Engineer: The target is a cupin domain protein from Alphaproteobacteria, annotated as (S)-ureidoglycine aminohydrolase: MTNLLAIDANPSMEPELGSPRPERVIEGDPKNKSWDIEATADNKVTSGVWEVEPGAWNVVKDSWEFMTIISGHSELIEDGGETIVLKPGISCVMRPGFRGVWRVHETTRKFWVIYDADALPANAAG

The starting nanobody is: QVQLVESGGGLVQPGGSLRLSCAASRSLNSHYTMGWYRQAPGKERESVASHDAFGNTEYADSVKGRFTISRDNAKNTVYLQMNSLKPEDTAVYYCTTEDVNLGSLSWGQGTQVTVSS

Predicted starting complex, target first:
């Protein structure tokens, strides 16, 4: 039994493959990989690794996310606001209600932690 | 890797009904919305219906009143009941899951629905 977990930037488990909704894609084909590594019992806090290929899409956040860029080069452009350049070592927060564009120049990988106050346990059928 | 396996497609006459099923290979949490997209020949994929973990549903205008999405979380399965089918509903239907927190949509392999006399 252990209360300590290391998260490797190159996880050995198989990732979930995905992409943004087609209607949100602006440029390219920004396919992504997600490694969902940690979840609290109530699923309110989750964390892992995520990677996306070059392209751009409209981002909509309903949850709070802290992320740290492991590799790559991209930009996070808030609607009507500032642009953050995403490079290795940059960390940022996307708060609930964030809307913007994620434009990926080079395949970008991140560590992420998401807090979702509305999340339910995995097997809650309603 | 979540695998999504669709079934229930086929050939049906106009006015007929089909029920599509899609089973996910593992349990999904409240971060996941399940749904259906379709793609007719020569057209873009379009969202048909979605069902989040809280029971909220959305439908494309073209299918409202005719199609019903339902979800059985115990079986990790989503269903699409398609009634009053029209030739315009002919398409490959794709089951999807979306991790709403990461904005990541995953696709099944698709099942053909053909509505023809």
């Amino acid at each position: 039994m252990t209360n300590l977990l290391a998260i490797d930037a190159n996880p050995s488990m198989e990732p979930e493959l995905g992409s943004p909704r087609p209607e949100r894609v602006i440029e390219g084909d920004p396919k992504n990989k997600s490694w969902d590594i940690e979840a609290t019992a109530d699923n309110k806090v989750t964390s892992g690794v995520w990677e996306v290929e070059p392209g751009a899409w409209n981002v909509v956040k309903d949850s709070w996310e802290f992320m740290t860029i492991i590799s790559g080069h991209s930009e996070l452009i808030e609607d009507g606001g500032e642009t953050i350049v995403l490079k290795p070592g940059i960390s940022c927060v996307m708060r609930p209600g964030f809307r913007g564009v994620w434009r990926v120049h080079e395949t970008t990988r991140k560590f992420w932690v998401i807090y979702d106050a509305d999340a339910l346990p995995a097997n809650a059928a309603g | 890797q979540v695998q999504l396996v669709e079934s229930g497609g086929g050939l049906v006459q106009p006015g007929g009904s089909l029920r599509l099923s899609c089973a996910a290979s593992r349990s999904l949490n409240s971060h996941y919305t399940m749904g259906w997209y379709r793609q007719a020949p020569g057209k873009e994929r379009e969202s048909v219906a979605s069902h989040d973990a809280f029971g909220n549903t959305e439908y494309a205008d073209s299918v409202k009143g005719r199609f019903t999405i339902s979800r059985d979380n115990a079986k990790n399965t989503v269903y699409l009941q398609m009634n009053s089918l029209k030739p315009e509903d002919t398409a490959v239907y794709y089951c999807t899951t979306e991790d709403v927190n990461l904005g990541s949509l995953s696709w099944g392999q698709g099942t053909q629905v053909t509505v023809s006399s």

Where do they meet?

Analyst: On target strands carrying Trp50, Trp112 and Ile114, bordered by Asp36, Asp116, the Glu16 to Arg24 stretch and a loop around Leu120. The binder mainly uses CDR3, CDR1 and its N-terminus. Numbering is sequential along each chain. All structures and outcomes here are computed, not measured.

Engineer: The first trial is E98Q/G103V, in CDR3. Glu98 forms salt bridges with target Arg21 and Arg24, while Gly103 grazes target Ser19, Pro20 and Asn32.

Analyst: Predicted binding is greatly reduced, and no reliable pose emerges. Lost charge pairing or crowding by valine could be responsible.

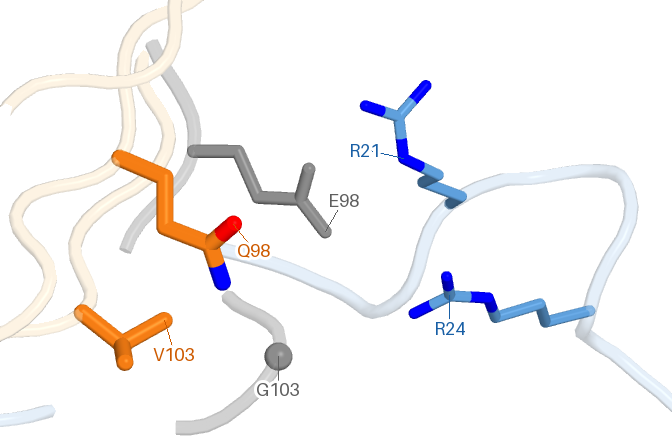
E98Q/G103V on the earlier pose near target Arg21 and Arg24, with old side chains gray, new ones orange and target residues blue. Only one of the repeated predictions is pictured each time, with dashes for its possible hydrogen bonds; the description keeps to bonds found in a majority of the models.

Engineer: What about R26S/L102M? Arg26 in CDR1 pairs with target Glu16, and Leu102 in CDR3 rests against target Trp50, Trp112 and Ile114.

Analyst: It falls far behind in the prediction. Serine loses the salt bridge, methionine keeps the tryptophans but misses Ile114, and the pose shifts. Either mutation could contribute.

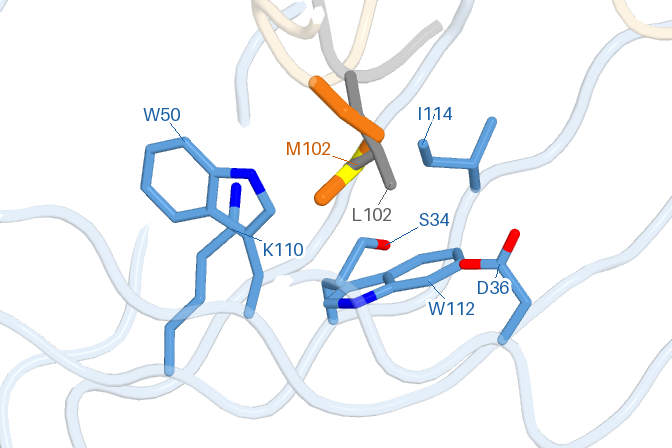
L102M with target Trp50, Trp112 and Ile114.

Engineer: And R26I/L105I? Besides Arg26's salt bridge, this involves Leu105 in CDR3, which bonds backbone to backbone with target Ser19 and lies against target Arg21.

Analyst: It is predicted to bind more weakly. Ile105 keeps both contacts, so the lost bridge to Glu16 is the likelier cause.

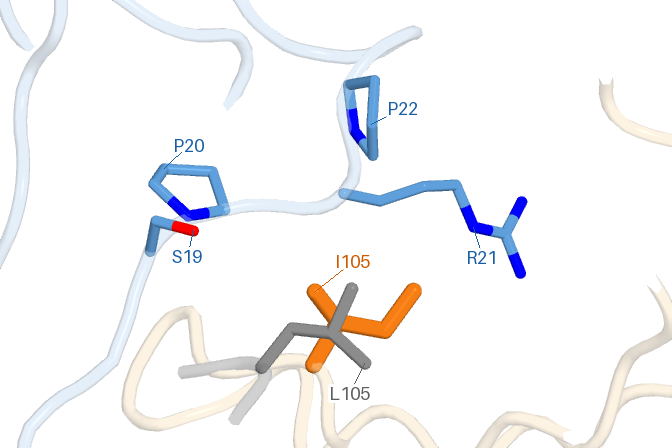
L105I beside target Ser19 and Arg21.

Engineer: Next is A53G in CDR2, where alanine makes no lasting target contact.

Analyst: It outperforms the start in silico and becomes the running best. Glycine makes no lasting contact either, so contacts don't explain the gain.

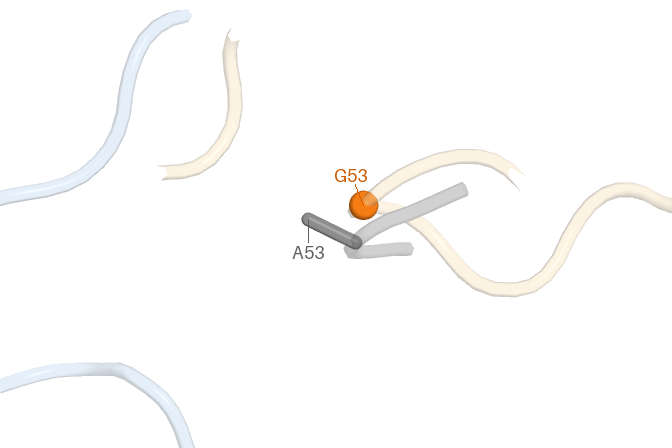
A53G, with no target residue near enough to draw.

Engineer: On that design, S30T/E98Y? Ser30 in CDR1 touches target Leu120 and hydrogen-bonds to its backbone. Glu98 pairs with target Arg21.

Analyst: Predicted binding is essentially unchanged, and neither mutation is kept. Threonine preserves serine's contacts. Tyrosine lies against Arg21 and hydrogen-bonds to target Arg24, suggesting the negative charge is replaceable.

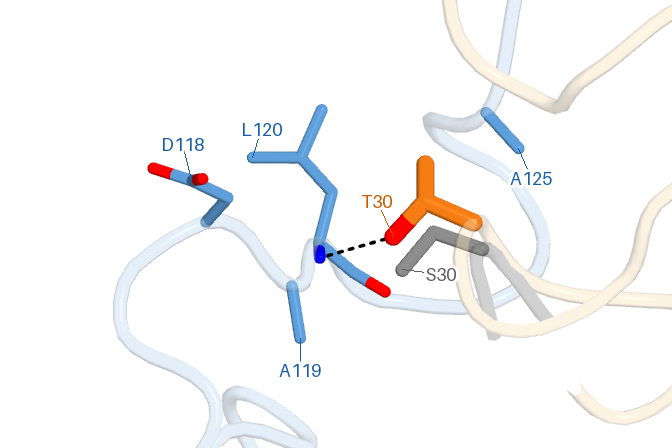
S30T near target Ala119 and Leu120.

Engineer: Then E98Y/L102D, replacing Arg21's partner and the leucine on the target's tryptophans?

Analyst: This is expected to reduce affinity sharply, with no dependable pose. Since E98Y is tolerated alongside S30T, suspicion falls on aspartate, whose charge would be costly to bury against hydrophobic residues.

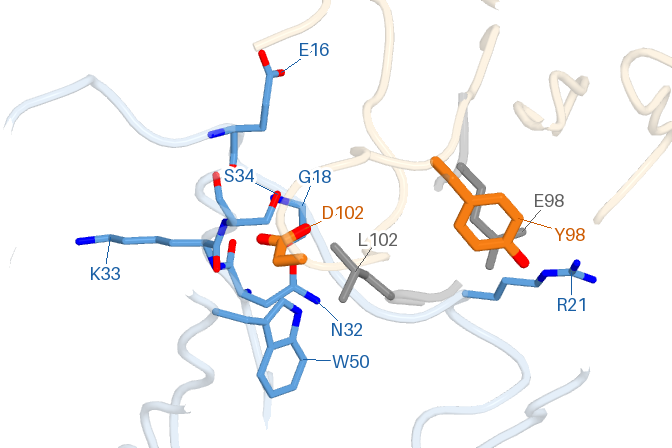
E98Y/L102D on the earlier pose, with target Arg21, Ser34 and Trp50.

Engineer: How about S104F? This CDR3 serine hydrogen-bonds to target Asn32.

Analyst: It underperforms in silico. Phenylalanine reaches target Pro20, Trp50 and Trp57, among others, but the hydrogen bond goes and the pose shifts, costing binder Ser30 its bond to target Leu120. The ring probably fits only by displacing the binder.

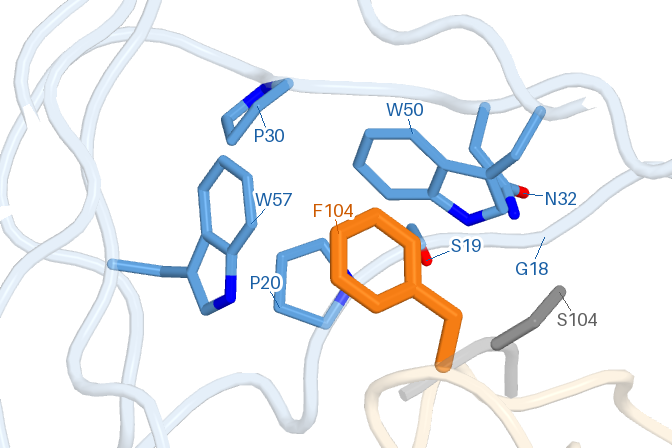
S104F among target Pro20, Asn32, Trp50 and Trp57.

Engineer: And E98P, again at the partner of target Arg21?

Analyst: It is predicted to bind far more weakly, without a credible pose. Proline offers arginine no side-chain bond and may distort the base of CDR3.

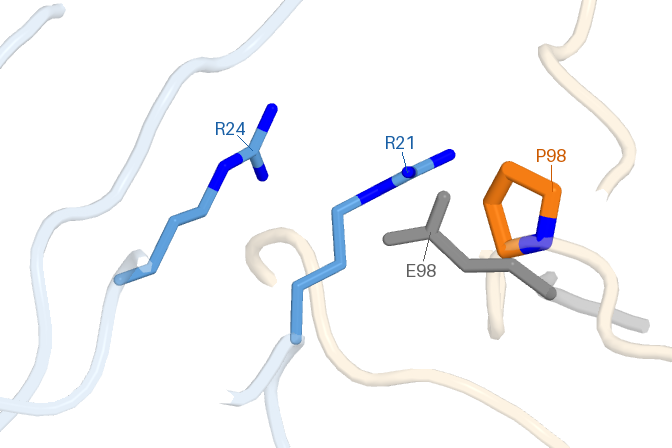
E98P near target Arg21 and Arg24.

Engineer: What of N101I? Asn101 in CDR3 hydrogen-bonds to target Ser63 and Asp116, touches target Ile114, and bonds through its backbone to target Lys61.

Analyst: Predicted binding is much reduced. Isoleucine retains the backbone bond and packing but loses both side-chain hydrogen bonds, probably leaving Asp116 covered without a polar partner.

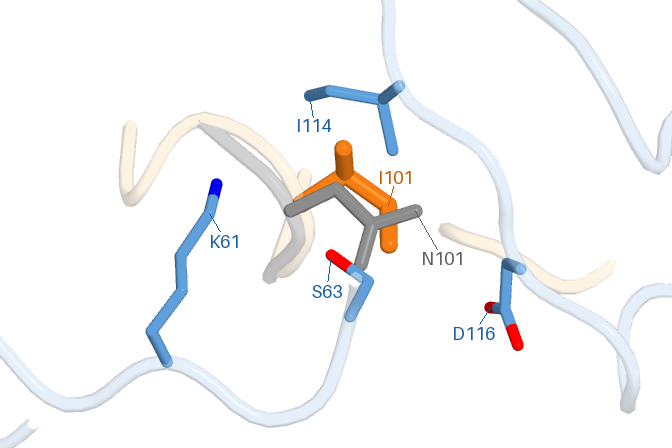
N101I with target Lys61, Ser63, Ile114 and Asp116.

Engineer: Now L102W, at the leucine against target Trp50, Trp112 and Ile114.

Analyst: It comes out far behind in the prediction. Tryptophan touches all three and hydrogen-bonds to target Ser34, but binder Asn101 loses its bond to target Asp116. The bulk may push the loop out of place.

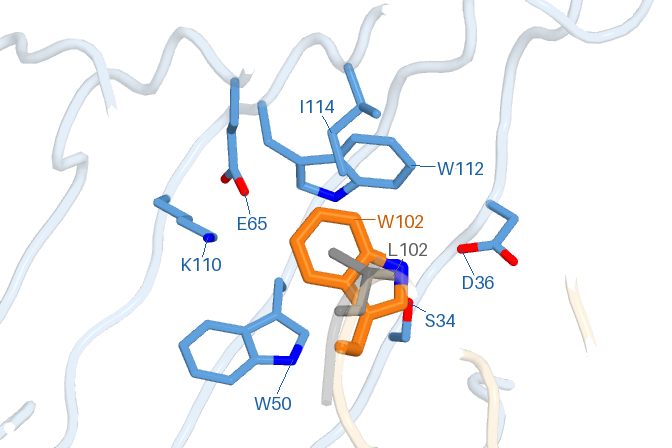
L102W with target Ser34, Trp50, Trp112 and Ile114.

Engineer: What does L105I do alone, where leucine meets target Ser19 and Arg21?

Analyst: Predicted binding stays about level, and it isn't adopted. Both contacts survive, as befits a backbone bond and a similar side chain. That further implicates R26I in the earlier pair.

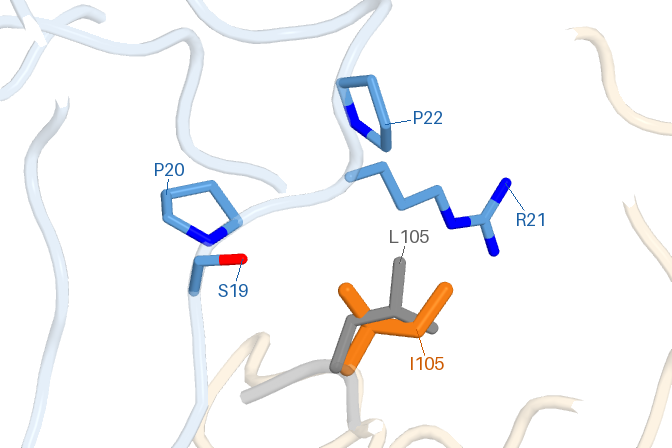
L105I alongside target Ser19, Pro20 and Arg21.

Engineer: Next, V100T/N101R. Val100 has no persistent contact, while Asn101 bonds to target Lys61, Ser63 and Asp116.

Analyst: The pair is expected to enhance affinity and joins A53G in the running best. Arginine keeps the Lys61 bond and Ile114 packing, trading the other bonds for a salt bridge with target Asp36 and a hydrogen bond to target Thr46. Positive charge plausibly suits this acidic area, though Thr100, still without contacts, may contribute.

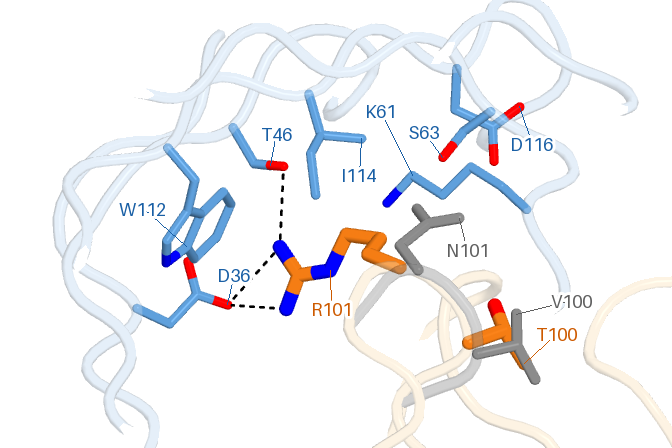
V100T/N101R with target Asp36, Thr46, Lys61 and Ile114.

Engineer: From there, N29W/L102Y? Asn29 in CDR1 touches target Ala122, and Leu102 sits on the hydrophobic patch.

Analyst: It underperforms badly in silico. The pose shifts, with Trp29 lying against target Asp36 and Trp112, and Tyr102 keeping only target Trp50. Either large ring could be forcing the rearrangement.

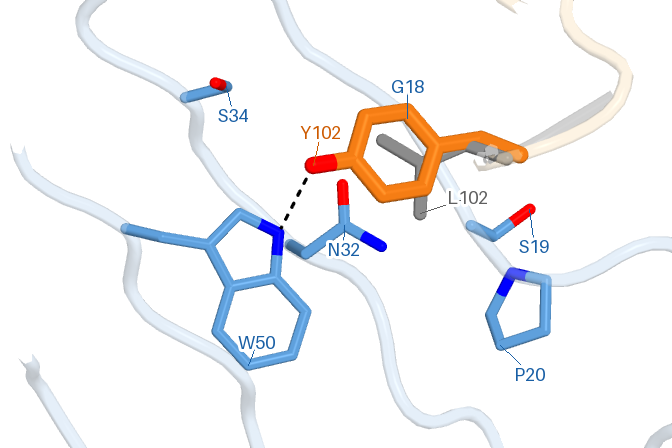
L102Y near target Asn32, Ser34 and Trp50, with the old binder laid onto the new pose.

Engineer: And R26H/R101Y? These arginines pair with target Glu16 and Asp36, respectively.

Analyst: It is predicted to bind much more weakly. His26 makes no lasting contact, Tyr101 lies against target Ile114 and Asp116 without a side-chain hydrogen bond, and the pose moves. Losing both salt bridges is a likely reason.

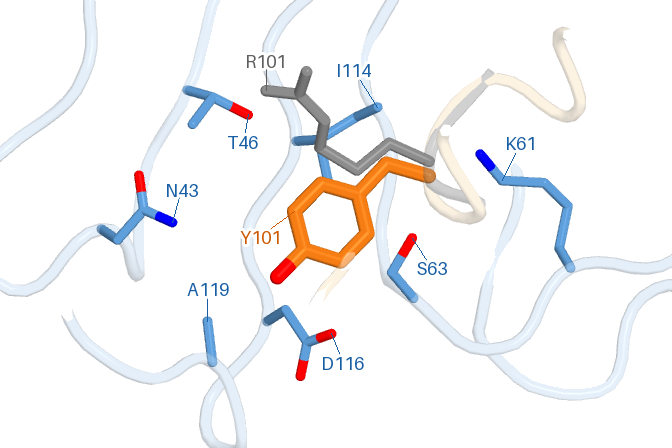
R101Y with target Thr46, Lys61, Ile114 and Asp116.

Engineer: What about S106R? Ser106 in CDR3 hydrogen-bonds to the backbone of target Leu17.

Analyst: The prediction is roughly a tie, so serine stays. Arginine trades that bond for a salt bridge with target Glu16, which may add little because binder Arg26 already pairs there.

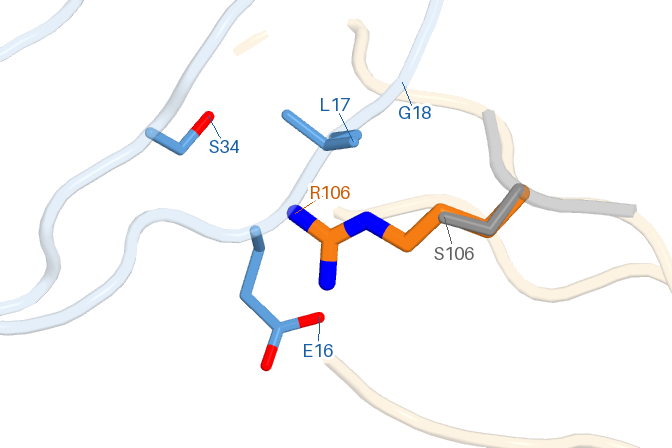
S106R beside target Glu16 and Leu17.

Engineer: Then S30R/S104G, at the serines bonded to target Leu120 and Asn32?

Analyst: Predicted binding is reduced. Arg30 only brushes Leu120, and Gly104 only skims Asn32 and its surroundings. Both hydrogen bonds vanish, and either loss could matter.

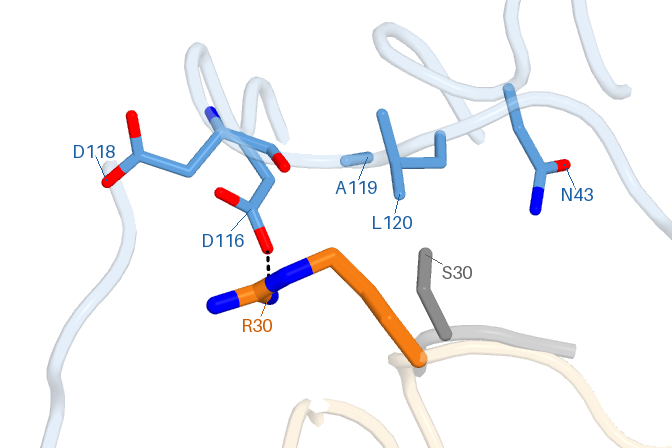
S30R near target Asp118 and Leu120.

Engineer: How about R101H/G103Q? Arg101 bonds to target Asp36 and Thr46, while Gly103 makes only glancing contact.

Analyst: Predicted binding is about the same, and the running best stands. Histidine hydrogen-bonds to target Asp116, and Gln103's backbone bonds to target Asn32. These may offset arginine's lost bonds.

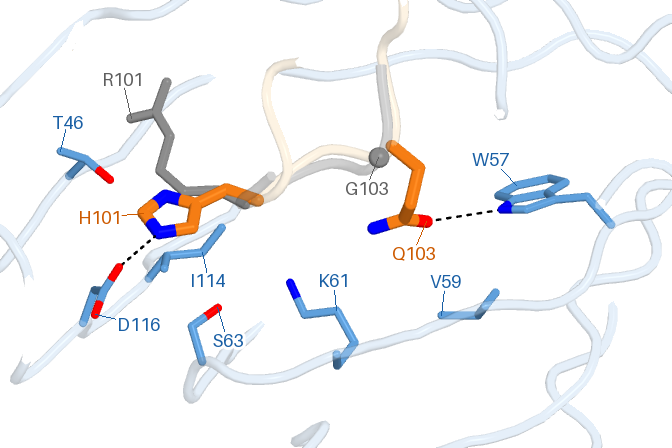
R101H/G103Q with target Thr46, Lys61, Ile114 and Asp116.

Engineer: And S27N/G53L? Ser27 in CDR1 has no stable contact, and Gly53 just grazes target Leu120.

Analyst: It lands far behind in the prediction. Asn27 bonds to the backbone of target Pro121 and Ala122, and Leu53 meets target Val60 and Asp62. But the pose shifts and binder Arg26 loses target Glu16, so the new contacts seem to come at the expense of established ones.

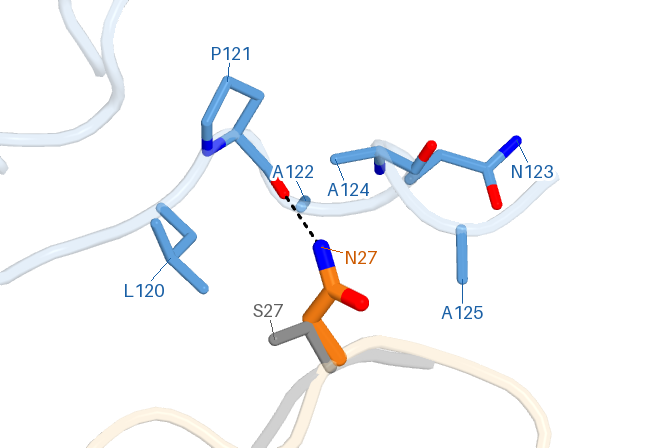
S27N near target Pro121 and Ala122, with the old binder laid onto the new pose.

Engineer: Which design is best overall?

Analyst: A53G/V100T/N101R, which has a confidently modelled interface and is predicted to bind far more tightly than the start: QVQLVESGGGLVQPGGSLRLSCAASRSLNSHYTMGWYRQAPGKERESVASHDGFGNTEYADSVKGRFTISRDNAKNTVYLQMNSLKPEDTAVYYCTTEDTRLGSLSWGQGTQVTVSS

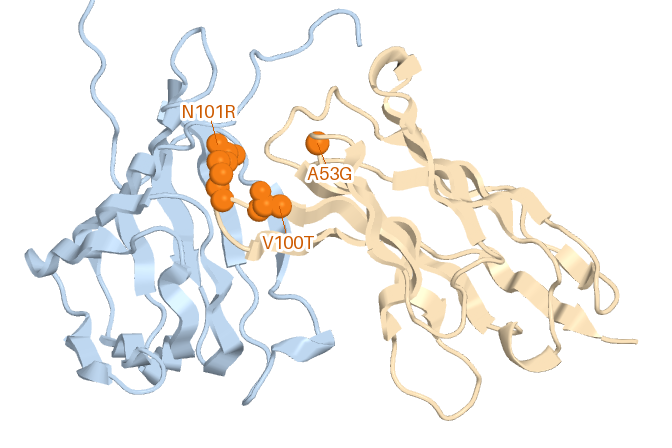
The final complex, with target pale blue, binder pale orange and mutated side chains as orange spheres.

Engineer: So what does this target want from a binder?

Analyst: The predictions favor leucine at binder position 102, against target Trp50, Trp112 and Ile114. At 101 they favor a side chain that bonds to a target aspartate: arginine to Asp36, or histidine to Asp116, each seen with a second mutation. Binder Arg26 appears to anchor target Glu16, since every variant replacing it falls behind, though none replaces it alone.

Around those, they favor small hydroxyl side chains at binder positions 30 and 104, glycine at 53, and leucine or isoleucine at 105. Glutamate or tyrosine at 98 can partner the target's arginines. They disfavor proline at 98, isoleucine at 101, charge or large rings at 102, and bulk that gains contacts by shifting the pose.